# Tuning a nanobody against a DUF4242 protein

Our target was a DUF4242 domain-containing protein from a Myxococcales bacterium, possibly just one domain of it.

Target sequence: MVVFEVYLTPGANPEELFTRETLEETRAKVMTLEEAERSGLSGFKPTEHPGELRLVMCDDREARFVHMRLEGSGIVSSFRGHEVDAELR

The site included a helix carrying H67, M68 and E71, a short loop, and a strand running through S77 to R80. Facing it was a 123-residue nanobody, numbered sequentially rather than by an antibody scheme.

Starting binder: QVQLVETGGGLVQAGGSLRLSCVASGGTSGINSMGWFRQAPGKERDFVAGIYIRTGSTYYQDSVKGRFTISRDNAKNTVYLQMNSLKPEDTAVYYCKAATLDLSLGGLYIMVWGRGTLVTVSS

The two are predicted to dock like this:
Amino acid sequence: MVVFEVYLTPGANPEELFTRETLEETRAKVMTLEEAERSGLSGFKPTEHPGELRLVMCDDREARFVHMRLEGSGIVSSFRGHEVDAELR
Amino acid sequence: QVQLVETGGGLVQAGGSLRLSCVASGGTSGINSMGWFRQAPGKERDFVAGIYIRTGSTYYQDSVKGRFTISRDNAKNTVYLQMNSLKPEDTAVYYCKAATLDLSLGGLYIMVWGRGTLVTVSS
């Protein structure tokens, strides 16, 4: 599994991070920090970057495609990815 | 840090052409990709075109494919957007964007934006 730390631009609508089609194709899960902590993910904290944090979890096979969508997003200020041993569910 | 300055916007008739330029300055060695976005009043900033710096691979939003061409002048740290067959719906502020990779921050991708240049396409 890969988890992306995604910092949204101030005032962005998080629902616009991915299209419905992208979510269906990737089966990516977009979480707040609180939701991720409830799912057993830890070590992710808001930092010096402006904007709201979202965690995007996907299968390793989808990580390159998700990375490209984040890099091409109009509402992402910064991001990075981490490999993790967690299931999406 | 990387700074981006767009030029080349203006007023043009439908069917006309414009070329936008984006000059990158500062620590440009970390730039992974550059691209163009646009924002019409009351709308979100939409992707238009992008280019990966290492490979030169380009990609486009479907609505501009065949009409717009992104290119880079390697010698000048400049990215261009050639816009042909312009339509009134292409009217927007066009923003240059760079995705920079900072390895010292654990591989953090940081998006840098220009201030924008206005393109108005009259019917």

Every structure, and every gain, loss or tie, was computed rather than measured. All mutations were in the binder, each design built on the running best.

## 1. L108F

We began in CDR3, where L108 rested against the target's H49, S78, F79 and R80. In complex with the target, L108F was predicted to be affinity-neutral. The ring also reached target E5, Y7 and T47, but that wider reach brought no clear benefit.

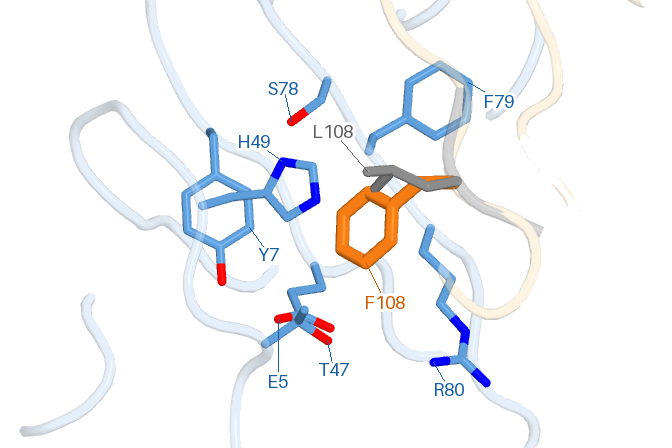
Close-up of L108F with target E5, Y7, T47, H49 and S78 to R80, showing the old side chain in gray, the new in orange and target residues in blue. Each close-up shows one of several predicted models, with close polar atoms joined by dashes; the description keeps to bonds found in a majority of the models.

## 2. A99V

Also in CDR3, A99 lay against target E71. A99V likely made the binder neither tighter nor looser. Valine touched the same glutamate, presumably offering its charged group no more than alanine had.

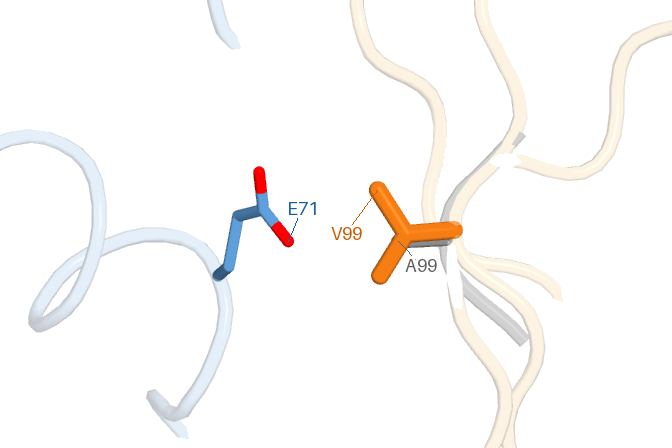
Close-up of A99V with target E71.

## 3. L108W

Next, L108, beside the target's H49 and S78 to R80, became tryptophan. With L108W, the complex was predicted to be more stable, and this became the running best. Tryptophan left H49 but added E5 and Y7, while the backbone hydrogen bond to target R80 passed from binder L105 to G106. Phenylalanine had done much the same, so the advantage perhaps lay in how the larger ring fitted.

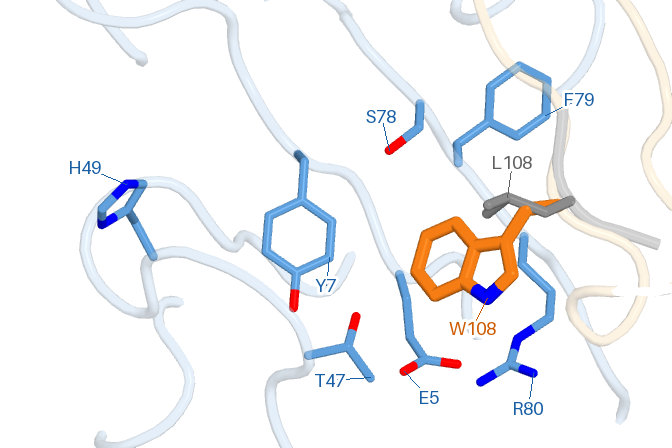
Close-up of L108W with target E5, Y7, T47, H49 and S78 to R80.

## 4. L105R

CDR3's L105 now only grazed target R80. L105R came out as affinity-neutral in the prediction. Arginine formed a salt bridge with target E48, but such pairs often earn little when water competes for both charges.

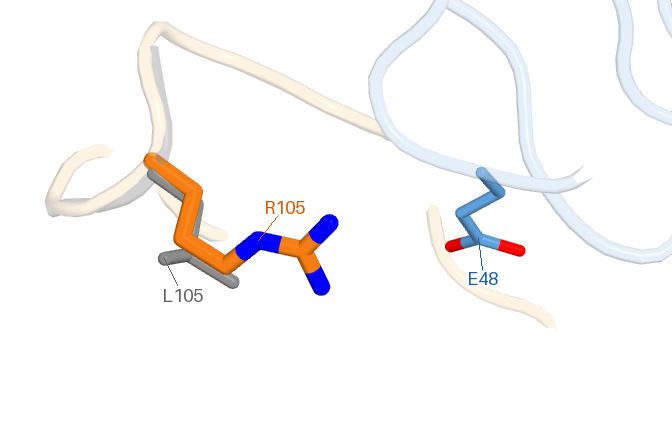
Close-up of L105R with target E48.

## 5. G106W

Its neighbor G106 hydrogen-bonded through the backbone to target R80. G106W likely made the binder much looser than the running best. The bond disappeared and tryptophan hardly met R80, suggesting that the loop needed glycine's small size or flexibility.

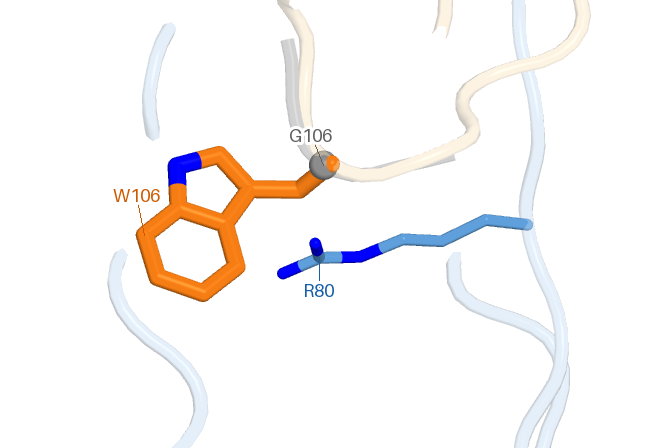
Close-up of G106W with target R80.

## 6. N32I/S33I/M111S

In CDR1, N32 and S33 hydrogen-bonded to target E71. CDR3's M111 touched target E71, S77 and F79, pairing backbones with S77. With all three mutations, the complex was expected to be far less stable. No reliable binding pose emerged. Losing polar partners for E71 or methionine's packing could each have contributed.

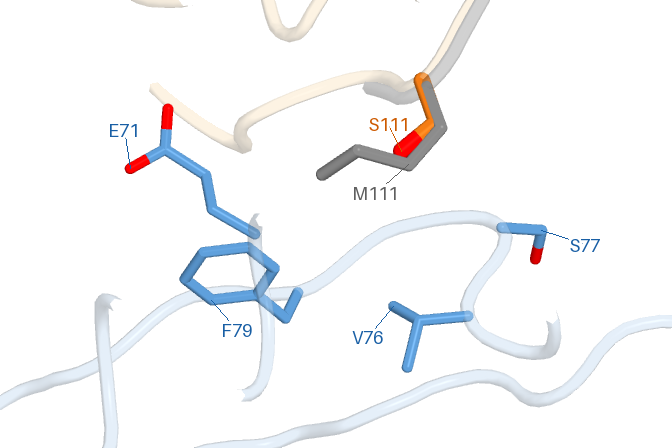
Close-up of M111S, laid onto the earlier design's pose, with target E71, V76, S77 and F79.

## 7. Y52D/G106R/Y109F

CDR2's Y52 brushed target M68 and E71, and G106 held target R80. CDR3's Y109 lay against target H67 and F79, pairing backbones with F79. The variant was predicted to be affinity-reducing. Phenylalanine kept tyrosine's contacts, but aspartate made no lasting contact and arginine lost the R80 bond. That echoed G106W, though the blame could not be separated.

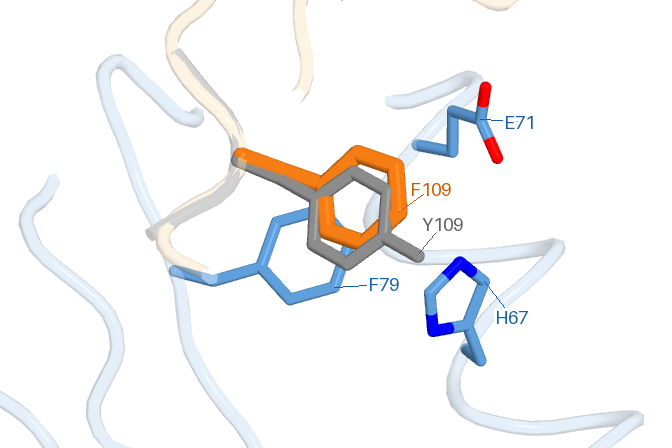
Close-up of Y109F with target H67, E71 and F79.

## 8. Y52R

Here Y52, lightly touching target M68 and E71, changed alone. Y52R likely left binding neither tighter nor looser. Arginine made a salt bridge to E71, perhaps only repaying the cost of shedding water.

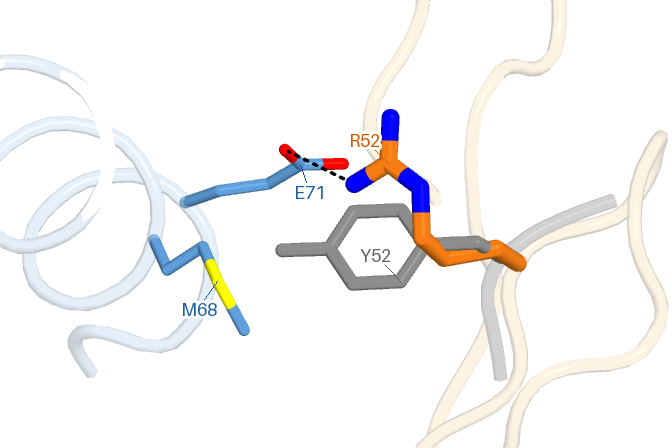
Close-up of Y52R with target M68 and E71.

## 9. Y109N

We returned to Y109, against the target's H67 and F79. With Y109N, the modelled complex was less stable. Asparagine kept the backbone pairing and added a hydrogen bond to F79's backbone, but left H67, and binder N32 lost its bond to target E71. A small polar group probably suited this surface poorly.

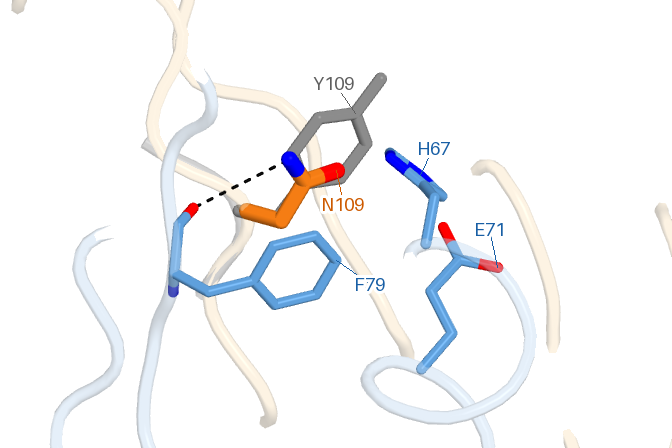
Close-up of Y109N with target H67, E71 and F79.

## 10. Y52H/Y109E/I110V

Y52 skimmed target M68 and E71, Y109 covered target H67 and F79, and CDR3's I110 grazed target S77 and S78. Together the mutations were computed to reduce affinity. Histidine found no steady partner, and valine behaved like isoleucine. Glutamate hydrogen-bonded to H67 but sat near the like-charged E71, which lost its bonds to binder N32 and S33. Repulsion was a plausible contributor.

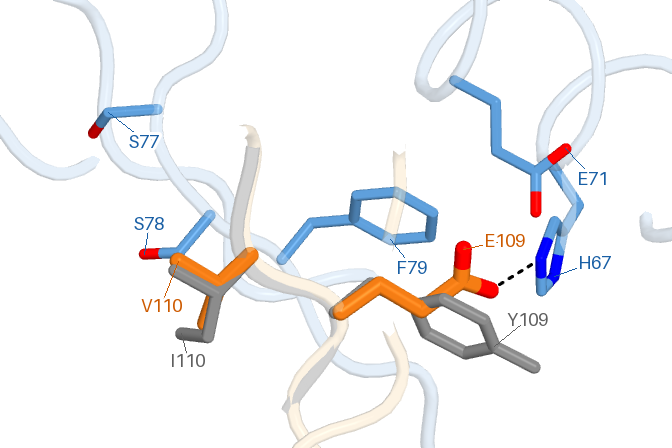
Close-up of Y109E/I110V with target H67, E71 and S77 to F79.

## 11. Y109H

Y109, resting on target H67 and F79, next became histidine. Y109H likely made a looser binder. Those contacts survived, but binder N32 again let go of target E71. The more polar ring may have fitted less well, though the contacts gave no full explanation.

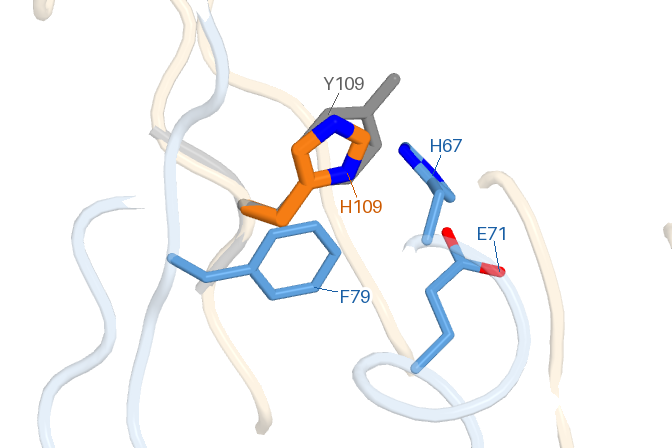
Close-up of Y109H with target H67, E71 and F79.

## 12. A99S

A99 still simply touched target E71. With A99S, the complex was predicted to be more stable, so serine joined W108 in the running best. Its hydroxyl hydrogen-bonded to E71, apparently supplying the polar partner that alanine and valine could not.

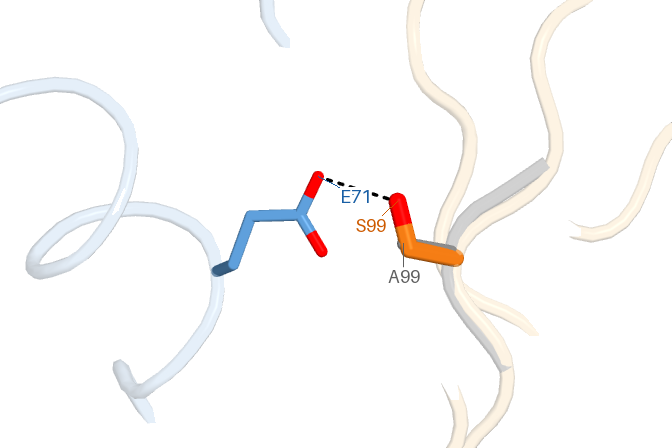
Close-up of A99S with target E71.

## 13. N32Y/W108L/M111L

N32 bonded to target E71, W108 spanned target E5, Y7 and S78 to R80, and M111 lay along target S77 and F79. This variant was predicted to reduce affinity sharply. It could not be placed dependably on the target. Undoing the tryptophan probably cost something, but the other mutations were never tested alone.

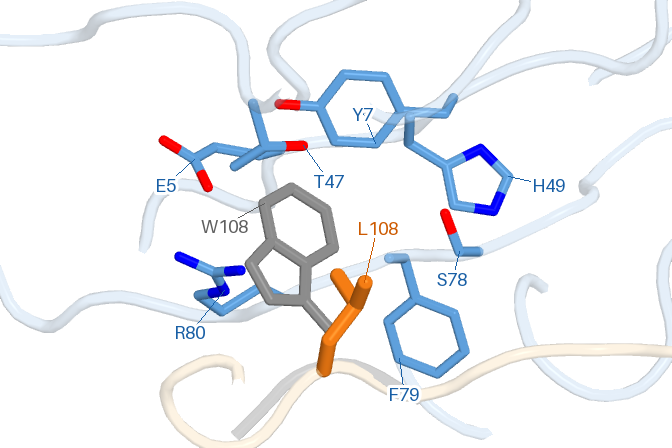
Close-up of W108L with target E5, Y7, T47, H49 and S78 to R80.

## 14. L105R

L105 by now had no stable contact with the target. On this background, L105R likely made the binder neither tighter nor looser. Arginine also found no lasting partner, so its earlier salt bridge looked easily lost.

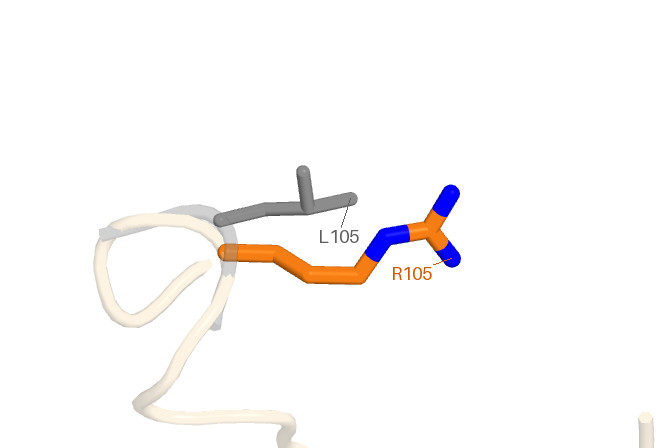
Close-up of L105R, with no target residue near enough to be drawn.

## 15. Y52F

Y52 remained at the fringe of target M68 and E71. With Y52F, the complex was expected to be as stable as before. Phenylalanine just brushed E71, suggesting that the hydroxyl contributed little in this design.

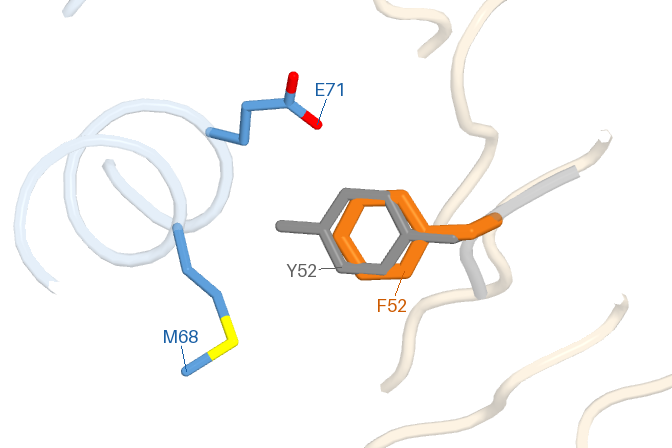
Close-up of Y52F with target M68 and E71.

## 16. Y52F/W108L/Y109Q

Here the lightly engaged Y52 changed along with W108, on target E5, Y7 and S78 to R80, and Y109, on target H67 and F79. The combination was computed to be strongly affinity-reducing. Its pose was unresolved. Since Y52F alone had been neutral, suspicion fell on the CDR3 pair.

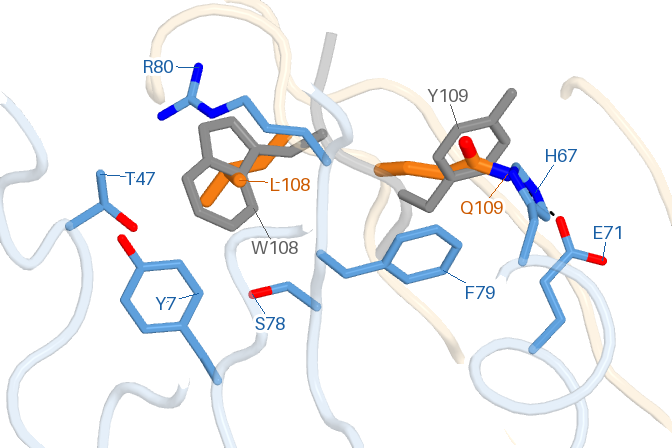
Close-up of W108L/Y109Q with target Y7, T47, H67, E71 and S78 to R80.

## 17. S33H/Y52T/G106L

S33 hydrogen-bonded to target E71, Y52 skirted target M68 and E71, and G106 bonded to target R80. These mutations likely made the binder far looser. The model settled on no trustworthy arrangement. Replacing glycine again accompanied a loss, although crowding E71 with histidine might also have mattered.

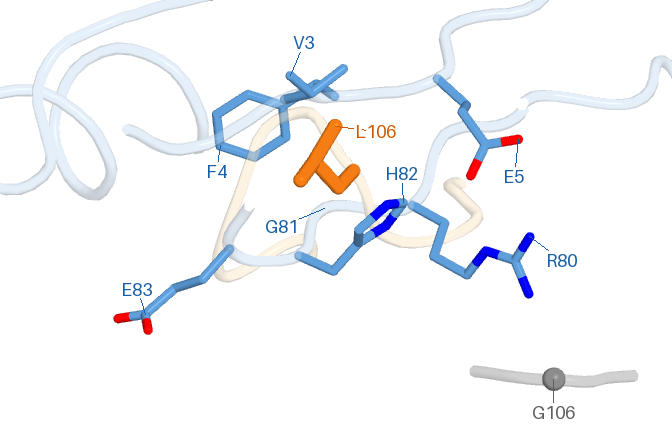
Close-up of G106L, laid onto the earlier design's pose, with target V3 to E5 and R80 to E83.

## 18. Y52F/S99R/G107V

Alongside the peripheral Y52, this design changed S99, bonded to target E71, and CDR3's G107, which grazed target F79 and R80. The resulting complex was predicted to be much less stable. No convincing pose was found. Arginine may have been too bulky despite its complementary charge, or valine may have strained the loop.

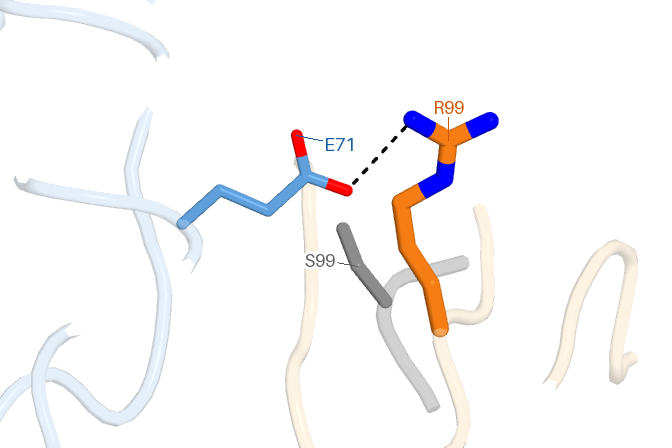
Close-up of S99R with target E71.

## 19. L103R/L105R/Y109L

CDR3's L103 and L105 had no steady target contacts, while Y109 lay on target H67 and F79. This variant was predicted to be affinity-enhancing and became the running best. R103 remained unengaged, but R105 hydrogen-bonded to target T47 and S78 and formed a salt bridge with E48. Leucine kept the packing and backbone pairing with F79, and binder Y52 now bonded to target H67. The smaller hydrophobic residue may have let its neighbors settle, but no single mutation could be credited.

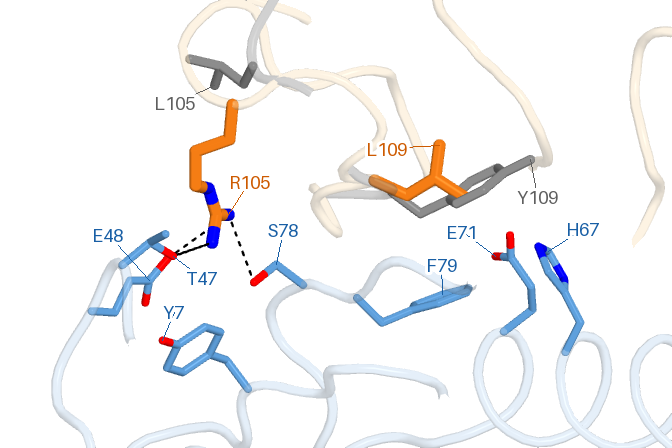
Close-up of Y109L/L105R with target Y7, T47, E48, H67, E71, S78 and F79.

## What this target wants

The best design overall carried A99S/L103R/L105R/L108W/Y109L. It was predicted to bind far better than the start, with a confidently modelled interface.

Final binder: QVQLVETGGGLVQAGGSLRLSCVASGGTSGINSMGWFRQAPGKERDFVAGIYIRTGSTYYQDSVKGRFTISRDNAKNTVYLQMNSLKPEDTAVYYCKASTLDRSRGGWLIMVWGRGTLVTVSS

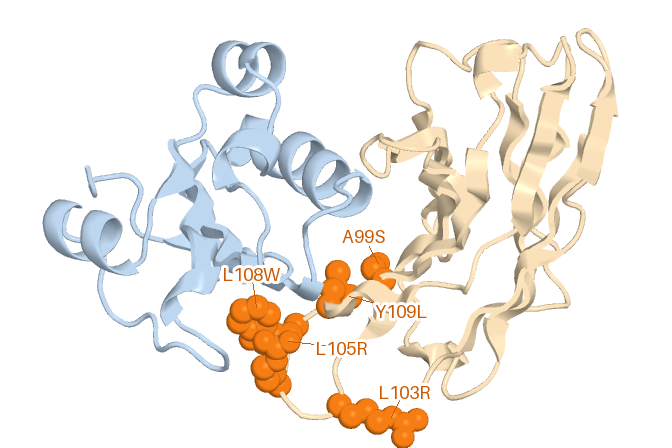
The whole final complex, with the target pale blue, the binder pale orange and side chains that differ from the start as orange spheres.

The predictions favored surrounding target E71 with hydrogen-bond donors: binder N32, S33, K97 and a small serine at 99. Along the target's strand, they favored G106 bonding to R80, a broad tryptophan at 108 reaching E5 and Y7, and hydrophobic side chains at 109 and 111, whose backbones paired with F79 and S77. Framework F37, F47 and W113, never varied, covered the target's G72 to G74 stretch.

Binder position 52 tolerated arginine or phenylalanine, and arginine at 105 appeared in a gain only alongside other mutations. The predictions argued against replacing G106, putting asparagine, histidine or glutamate at 109, and, less directly, disturbing the donors around target E71. A new salt bridge alone was not enough to improve predicted binding.